Client: The target is a YCII-related domain-containing protein from Actinomycetes, and the binder is an antibody Fv. These are the starting sequences, each chain numbered straight through from its first residue.
Target: MTAPSLPHNDTVFVLTVTYNAPLKRVDELLQAHRDWLDSHFSSGLFLASGPRVPRTGGVILARAADRADVEALILTDPFVLGGVAYYDIVQFHPTRGPFAEPLVTGATVEQA
Starting binder: VH: QVQLVQSGAEVKKPGASVKVSCKASGYTSEVYRMTWVRQAPGQGLEWMGWILNVNGKTNYAQRLQGRVTMTTDTSTSTAYMELRSLRSDDTAVYYCARGKIPLTREDLGLVPPWGQGTLVTVSS VL: DIQMTQSPSSLSASVGDRVTITCRASQSIEKFLNWYQQKPGKAPKLLISAASTLMSGVPSRFSGSGSGTDFTLTISSLQPDDFATYYCQQTDDDLPTFGQGTKLEIK

Predicted complex (target, then binder):
């Protein structure tokens, strides 16, 4: 089996997750959410993610062809399906900085 | 014109079962959560549970656990609520309610439509 | 279970009056409270979510406030269409319980 190829594009999405439920309900879904993240890291659609400071949600960096693809993807998030979070979606062209090209091409940064 | 249309009134004896349907029309989203709420005559509202259509996941009020089953049929855009082992205190108007699953902040402001209600009377 | 107590159980008011309905939770529910309006023979309608967020298409004379255990629904200038029963509902846990309702009648 081969991983699906990612669409060529020059944009990246910043997905800001905001909790809209008590943290106890968020925590009940947290492992399912992490498993969902891991599946999309494995496919190469998600580039990075992490919790917000303070703990009000999270941020995900994603590559996708357009906003409709991102909306379809985040509809499968256990947090969204469970009604504990919503997203703000920002699309941008990475054009400056040492990570601009790797973000667009999807190249894995190796070697240390 | 977004609408939820429920099945007609029913009269049942104690110990029987009832299955109320809720058919959606005018919706553009294929992913939804259907919530069921009931109201005994002259009484307040009681949350019963919900079903998420994409995976069949349910969450039922603990008081009803073991007696209620919620299902969906995507091909007919219809949700069902079945209540078994009926008792006289199950006499109520049963409502379904459905809204778009919120993705963004703007979605949080959308008012979910409700069905017209289905009267279920349980009497000997 | 989280108990929701509304006050008053009923009240009479005139068109143009300012009306206040309160809801108290038996434990903190932060801001996770909804307000509904229900007219006789009709399904409930969600007016306010998250204590103070006005739903789309709901008139601006409706407002909600509060957090923790004490919450208020306010109608700033009562209109004929506002005579109904009002319910609060907590959404803090897996058993989203309703208050017993407040019936608002024309004086």
């Amino acid at each position: 089996m081969t991983a699906p190829s990612l669409p060529h594009n020059d944009t990246v999405f910043v997905l800001t997750v905001t909790y809209n439920a008590p943290l106890k309900r968020v925590d009940e879904l947290l492992q399912a959410h992490r498993d969902w993240l891991d599946s999309h890291f494995s496919s190469g659609l998600f580039l990075a993610s992490g919790p917000r400071v303070p703990r009000t949600g999270g941020v995900i960096l994603a590559r996708a062809a357009d906003r409709a693809d991102v909306e379809a993807l985040i509809l499968t998030d256990p947090f969204v399906l469970g009604g504990v979070a919503y997203y703000d979606i920002v699309q941008f062209h990475p054009t400056r900085g040492p990570f601009a090209e790797p973000l667009v091409t999807g190249a894995t940064v190796e070697q240390a | 014109q977004v609408q939820l249309v429920q099945s007609g009134a029913e009269v049942k004896k104690p110990g029987a079962s009832v299955k109320v349907s809720c058919k959606a029309s005018g919706y553009t989203s294929e992913v939804y959560r259907m919530t069921w709420v009931r109201q005994a005559p002259g009484q307040g509202l009681e949350w019963m549970g919900w079903i998420l259509n994409v995976n069949g996941k349910t969450n039922y009020a603990q008081r009803l656990q073991g007696r209620v089953t919620m299902t969906t049929d995507t091909s007919t855009s219809t949700a069902y609520m079945e209540l078994r082992s009926l008792r006289s205190d199950d006499t109520a108007v049963y409502y379904c309610a459905r809204g778009k699953i919120p993705l963004t902040r703007e979605d949080l402001g959308l008012v979910p439509p409700w069905g017209q209600g289905t009267l279920v009377t349980v009497s000997s | 279970d989280i108990q929701m107590t509304q006050s008053p159980s009923s009240l009479s008011a005139s068109v143009g009056d300012r009306v206040t309905i309160t809801c108290r939770a038996s434990q903190s529910i932060e801001k996770f409270l909804n307000w509904y309006q229900q007219k006789p023979g009709k399904a409930p309608k969600l007016l306010i979510s998250a204590a103070s967020t006005l739903m789309s298409g709901v008139p601006s004379r409706f407002s909600g406030s509060g957090s923790g255990t004490d919450f208020t629904l306010t109608i700033s200038s009562l209109q004929p269409d506002d005579f109904a029963t009002y319910y609060c509902q907590q959404t803090d846990d897996d058993l989203p319980t309703f208050g017993q309702g407040t019936k608002l009648e024309i004086k």
Where does the binder sit?

Consultant: The modelled site combines target helix residues (Lys24, Arg25, Ile74, Leu75, Val80, Leu81), the strand from Ala85 to Asp88, and the loop Asn20-Ala21-Pro22. The heavy-chain covers the greasy helix surface and the strand; the light-chain covers the loop and Lys24. Structures and effects alike are computed, with no experimental confirmation. The starting design is the first reference.

Client: What do heavy-chain Leu52→Asn and Arg105→Leu do together with light-chain Phe32→Glu?

Consultant: The variant is predicted to be strongly harmful, so the reference stays. Leu52 (CDR-H2) packs against target Leu81, Arg105 (CDR-H3) hydrogen-bonds to and stacks on target Tyr86, and Phe32 (CDR-L1) covers the Asn20-Ala21-Pro22 loop. The model no longer places the complex reliably. Putting polar or charged groups where greasy ones sat probably contributes, though no single change can be blamed.

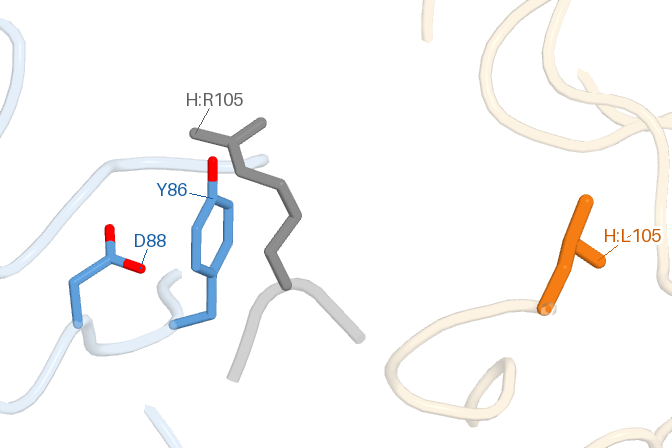
Heavy-chain Arg105→Leu near target Tyr86 and Asp88, with the old side chain gray, the new one orange and the target blue. These views use one predicted model apiece and draw its polar contacts as dashes; the text counts only contacts that most of the models share.

Client: And heavy-chain Leu103→Phe and Thr104→Pro with light-chain Asp92→Asn?

Consultant: Predicted affinity is far lower. In CDR-H3, Leu103 packs on target Glu71, Ile74 and Leu75 and pairs backbone-to-backbone with Tyr87; Thr104 only grazes the target. Asp92 (CDR-L3) forms a salt bridge with target Lys24. Asparagine has no charge to keep that bridge, a likely part of the loss, but the binding pose becomes uncertain and the three effects cannot be separated.

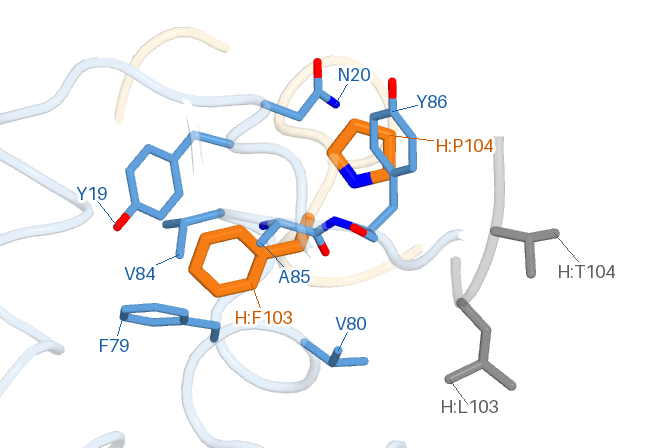
Heavy-chain Leu103→Phe and Thr104→Pro, with target Ala85 and Tyr86 among the residues drawn.

Client: Next, heavy-chain Arg33→Gln, Leu52→Tyr and Arg105→Leu, still on the starting design.

Consultant: Harmful again, and by a wide margin. Arg33 (CDR-H1) reaches the backbone of target Leu81 with its side chain, beside Leu52, while Arg105 holds Tyr86. Two positive charges disappear at once, which may matter, but the model gives no dependable contacts for the replacements.

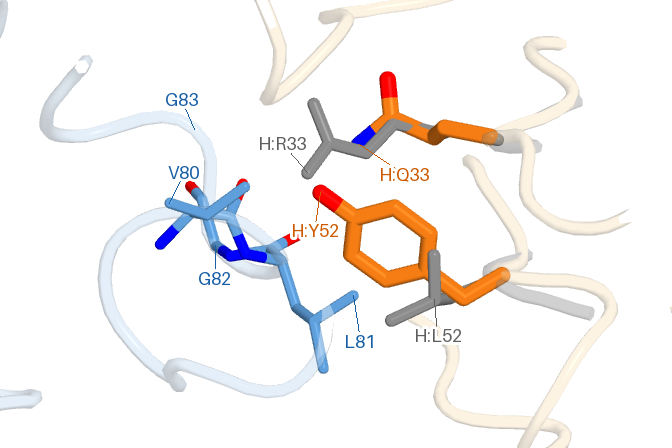
Heavy-chain Leu52→Tyr and Arg33→Gln near target Leu81 and Gly82.

Client: What about heavy-chain Leu52→Trp, Ile101→Tyr and Leu103→Ser?

Consultant: Predicted affinity drops sharply. All three reference residues are greasy: Leu52 meets target Leu81, Ile101 (CDR-H3) meets Leu75 and Val80, and Leu103 meets Glu71, Ile74 and Leu75. Serine is small and polar, so it probably covers the helix less well; two bulky aromatics arrive alongside it, and their shares are unknown.

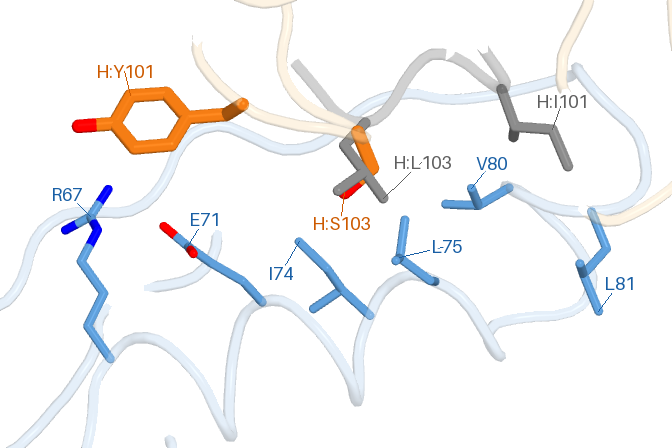
Heavy-chain Leu103→Ser and Ile101→Tyr near target Ile74, Leu75 and Val80.

Client: And heavy-chain Leu52→Tyr, Ile101→Phe and Thr104→Met?

Consultant: This variant, too, is predicted to be very harmful. Leu52 and Ile101 lose their dependable packing on target Leu81, Leu75 and Val80; Thr104 had little contact to lose. Every replacement is larger than the original, so crowding is a plausible cause, not a demonstrated one.

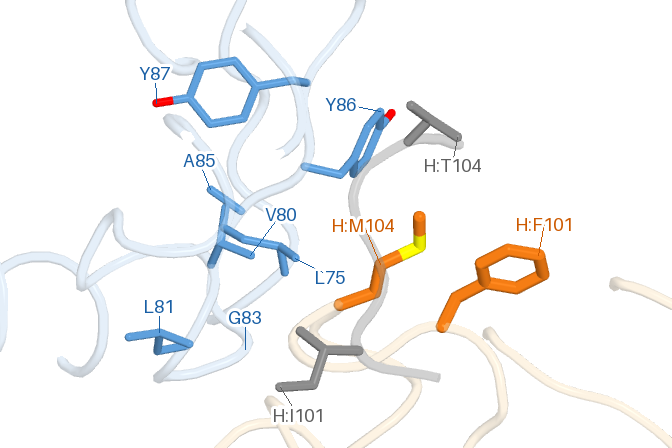
Heavy-chain Ile101→Phe and Thr104→Met, with target Leu75, Val80 and Tyr86 among the residues drawn.

Client: Consider heavy-chain Pro102→Trp and Leu103→Ile with light-chain Phe32→Leu.

Consultant: The effect is strongly harmful by prediction. Pro102 (CDR-H3) only brushes target Val80 and Ala85, whereas Leu103 and Phe32 are real packing residues. Isoleucine and leucine both stay greasy, so loss of hydrophobicity is a poor explanation; the much bulkier tryptophan is one suspect. The contacts do not settle it.

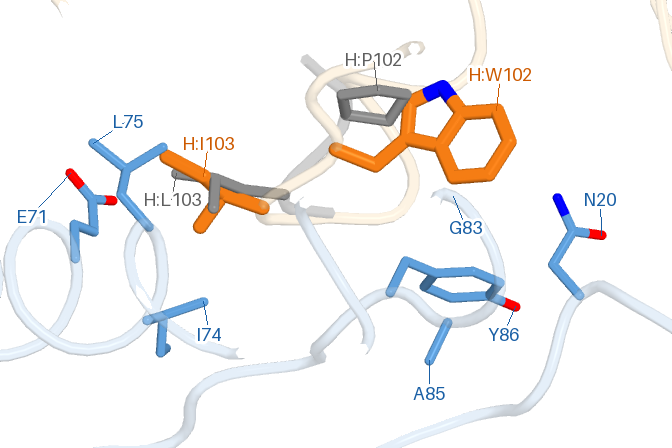
Heavy-chain Leu103→Ile and Pro102→Trp, with target Ile74, Leu75 and Ala85 among the residues drawn.

Client: Heavy-chain Arg33→Gly and Asn55→Thr, plus light-chain Phe32→Tyr?

Consultant: Much lower predicted affinity, and no trustworthy placement. Glycine has no side chain to replace the hydrogen bond from Arg33 to the backbone of target Leu81, a likely cost. Asn55 (CDR-H2) merely grazes Leu81, and tyrosine keeps the aromatic ring that Phe32 lays on the Asn20-Pro22 loop.

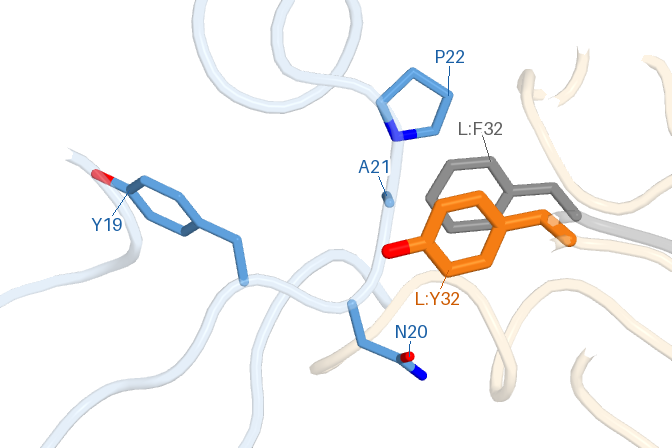
Light-chain Phe32→Tyr near target Asn20, Ala21 and Pro22.

Client: Then heavy-chain Pro102→Asn and Leu108→Pro with light-chain Phe32→Leu.

Consultant: Harmful, heavily so. Leu108 (CDR-H3) packs on target Tyr86 and Phe32 on the loop; neither contact can be relied on afterwards. Proline stiffens the backbone, so it may disturb CDR-H3, but Phe32 also loses its aromatic ring here, and the causes stay tangled.

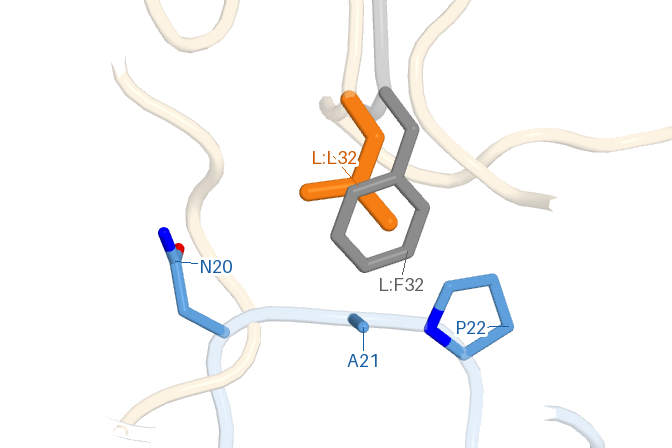
Light-chain Phe32→Leu near target Asn20, Ala21 and Pro22.

Client: What of heavy-chain Arg33→Thr and Arg105→Val with light-chain Asp94→Gly?

Consultant: Predicted affinity is again far lower. The change removes both arginines, and with them the polar contacts to the Leu81 backbone and to Tyr86 on the target. Asp94 (CDR-L3) only lightly touches target Arg25, but it is an acid facing a base. Losing three charged side chains probably hurts, in unknown proportions.

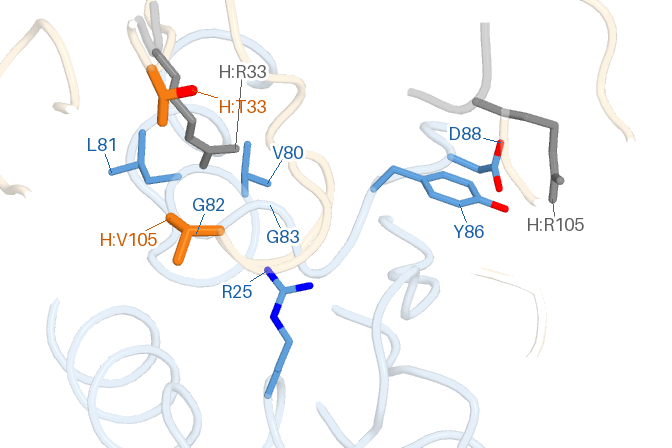
Heavy-chain Arg105→Val and Arg33→Thr, with target Leu81, Tyr86 and Asp88 among the residues drawn.

Client: Heavy-chain Arg33→Tyr with light-chain Phe32→Leu and Asp93→Ser?

Consultant: Strongly harmful, says the prediction. Arg33 gives up its charge, Phe32 its ring, and Asp93 (CDR-L3), which lightly touches target Lys24 and Arg25, its negative charge. That last loss looks unfavorable beside two basic residues, yet the model shows no settled interface from which to apportion blame.

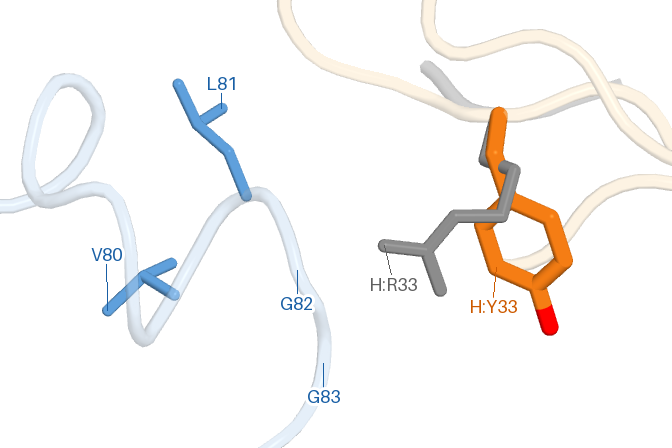
Heavy-chain Arg33→Tyr near target Leu81 and Gly82.

Client: Heavy-chain Arg33→Lys, light-chain Phe32→Pro and light-chain Asp92→Glu?

Consultant: This one is also predicted to be very harmful. Lysine and glutamate preserve the charges at their positions, so lost charge is not the explanation. Proline in place of Phe32 removes the aromatic surface over the target loop and is a reasonable suspect, though untested alone.

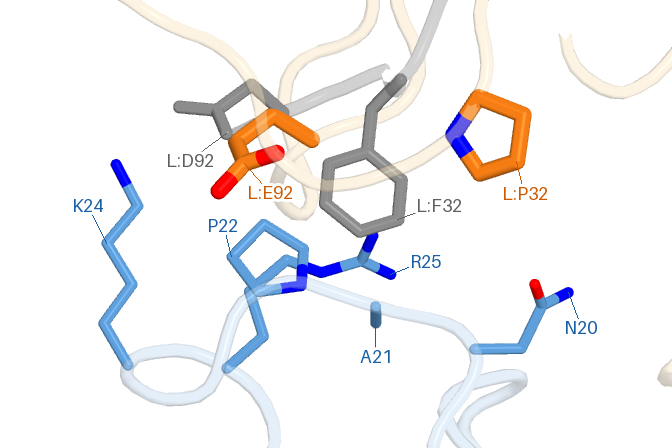
Light-chain Phe32→Pro and Asp92→Glu, with target Pro22 and Lys24 among the residues drawn.

Client: And heavy-chain Val54→Trp and Arg105→Leu with light-chain Asp92→Phe?

Consultant: Predicted affinity falls steeply. Val54 (CDR-H2) is a small residue packed on target Leu81, and tryptophan may be too large there. Arg105 and Asp92 also lose the charges that serve Tyr86 and Lys24, so the result has several possible sources.

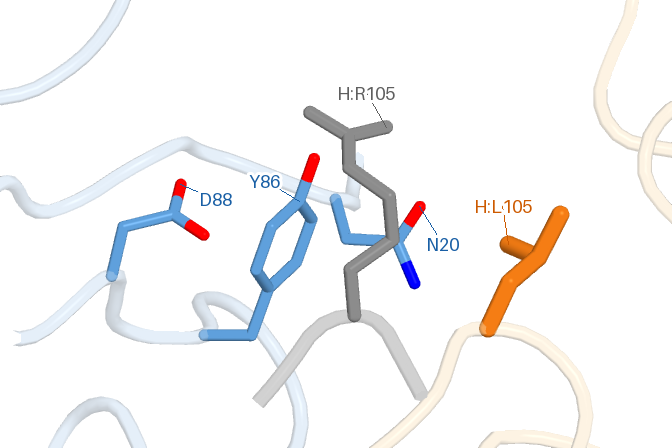
Heavy-chain Arg105→Leu near target Asn20, Tyr86 and Asp88.

Client: Still from the starting design: heavy-chain Leu103→Val with light-chain Asp92→Tyr and Leu95→Pro.

Consultant: Predicted to be very helpful, and all three changes carry forward into a new reference. Val103 keeps target Ile74, Leu75 and the backbone pairing with Tyr87, giving up only Glu71. Tyr92 trades the salt bridge for packing on Pro22 and Lys24, plus a hydrogen bond from its own backbone to Arg25. Asp93 and Asp94 now bridge to Lys24 and Arg25, respectively. Neighboring acids probably make up for the lost charge at 92. Residue 95 has no steady target contact before or after.

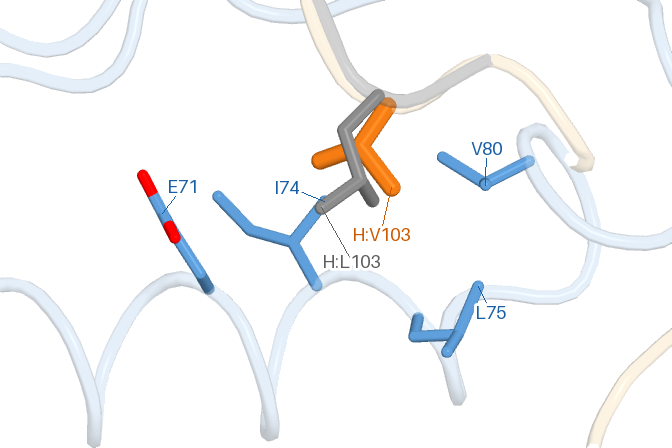
Heavy-chain Leu103→Val near target Glu71, Ile74, Leu75 and Val80.

Client: On that new reference, heavy-chain Pro102→Ile and Leu108→Pro with light-chain Tyr92→Phe?

Consultant: Harmful by a large margin; the reference holds. Tyr92 and Leu108 lose their dependable contacts with target Pro22, Lys24, Arg25 and Tyr86. Phenylalanine keeps the ring and drops only the hydroxyl, so proline at 108, with its stiffer backbone, is perhaps the likelier problem, but nothing isolates it.

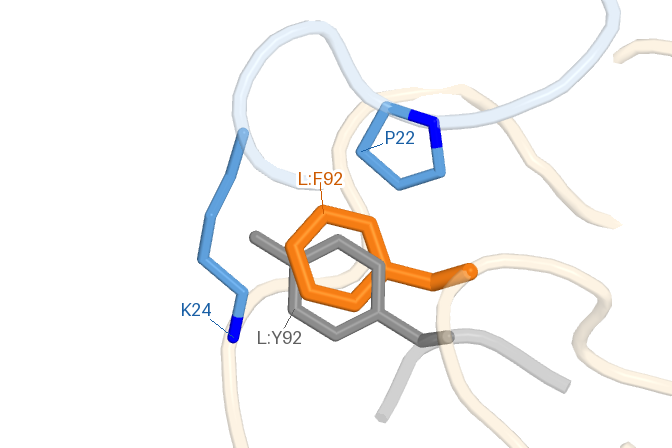
Light-chain Tyr92→Phe near target Pro22 and Lys24.

Client: Now heavy-chain Gly99→Glu, Pro102→Ile and Val111→Ile, all in CDR-H3.

Consultant: Helpful: predicted affinity is higher, and these three changes join the reference. Ile102 now grazes target Asn20 and Tyr86 as well as Val80 and Ala85, perhaps because its side chain is larger and greasy. Residues 99 and 111 have no steady target contact. Elsewhere, Arg33 gains a hydrogen bond to the Gly82 backbone, while Ile101 lets go of Leu75. The contacts do not say which change matters most.

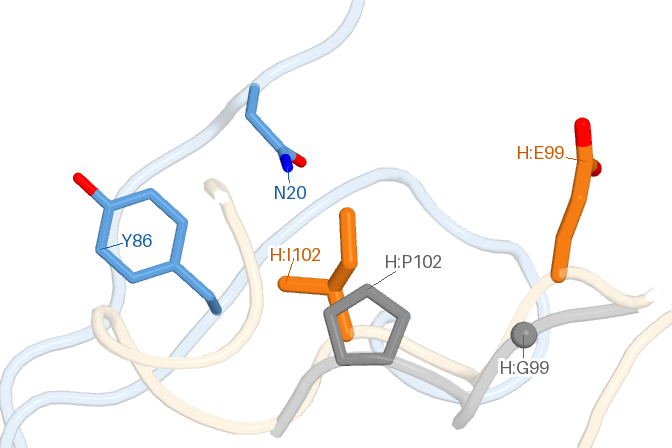
Heavy-chain Pro102→Ile and Gly99→Glu near target Asn20 and Tyr86.

Client: What if heavy-chain Val103→Leu is combined with heavy-chain Gly109→Pro and light-chain Leu33→Val?

Consultant: Harmless: predicted affinity is about the same, so nothing carries forward. Leu103 regains target Glu71 and keeps Ile74, Leu75 and the Tyr87 pairing. Positions 109 and 33 have no steady target contact in either form. Valine and leucine are both greasy, which likely explains why the helix accepts either.

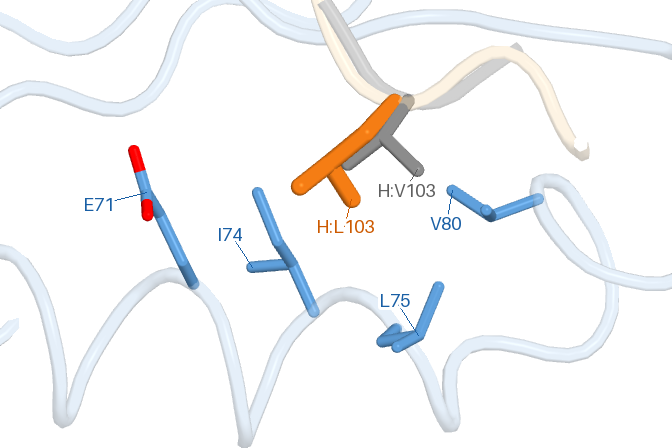
Heavy-chain Val103→Leu near target Glu71, Ile74, Leu75 and Val80.

Client: And heavy-chain Leu52→Gln with the same two partners, heavy-chain Gly109→Pro and light-chain Leu33→Val, keeping Val103?

Consultant: Predicted affinity is higher, and all three changes are adopted. Residue 52 barely meets target Leu81 in either form, so its direct contact explains little. The gains lie elsewhere: Val103 adds Val80, and Arg105 adds backbone pairing with Tyr87 and packing on Asp88, while Arg33 loses its bond to the Leu81 backbone. Gln52 may help, but the preceding variant cannot prove it, since position 103 differs too.

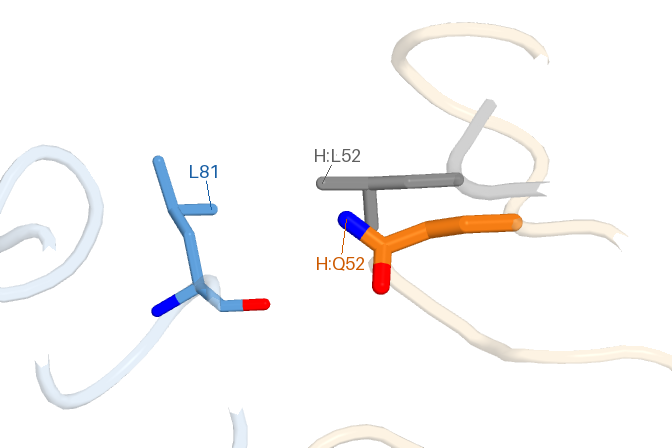
Heavy-chain Leu52→Gln near target Leu81.

Client: Which design ends up best, and what does this target want?

Consultant: The last variant is the best overall, with a predicted affinity far higher than the starting design's.
Final binder: VH: QVQLVQSGAEVKKPGASVKVSCKASGYTSEVYRMTWVRQAPGQGLEWMGWIQNVNGKTNYAQRLQGRVTMTTDTSTSTAYMELRSLRSDDTAVYYCAREKIIVTREDLPLIPPWGQGTLVTVSS VL: DIQMTQSPSSLSASVGDRVTITCRASQSIEKFVNWYQQKPGKAPKLLISAASTLMSGVPSRFSGSGSGTDFTLTISSLQPDDFATYYCQQTYDDPPTFGQGTKLEIK

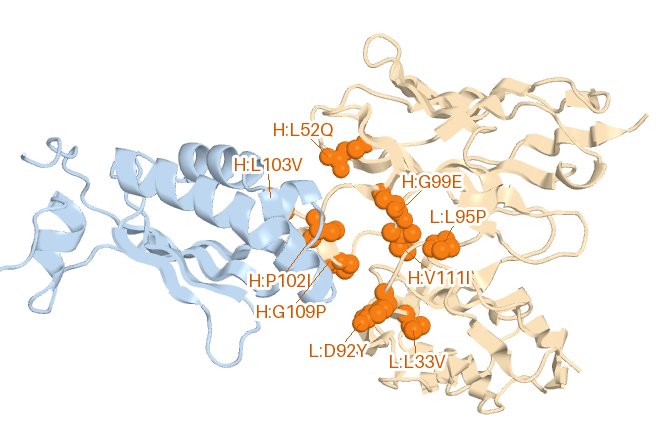
The whole final complex, target pale blue and binder pale orange, with side chains that differ from the start as orange spheres.

Consultant: For the target's helix surface, the predictions favor compact greasy side chains: heavy-chain Ile101 on Val80, and valine or leucine at 103 on Ile74 and Leu75. Phenylalanine, serine and isoleucine at 103 appear only in failing combinations. Along the strand, they favor Leu108 and Ile102 against Tyr86, and Arg105, whose positive charge also pairs with Asp88. Leu105 and Val105 always accompany losses, as does Pro108, though never alone.

On the light-chain, they favor aromatic Phe32 over the Asn20-Pro22 loop, Tyr92 on Pro22 and Lys24, and acidic Asp93 and Asp94 facing Lys24 and Arg25. Every replacement of Phe32 sits in a failing variant, again with company. Heavy-chain position 52 tolerates glutamine in the final setting, while asparagine, tyrosine and tryptophan fail in the original one. Arg33 is less clear: all its replacements accompany losses, yet the final interface shows no steady contact from it. The cautious reading is to avoid bulky aromatics in the heavy-chain's helix-facing positions, keep the charges that pair with the target, and test doubtful changes singly.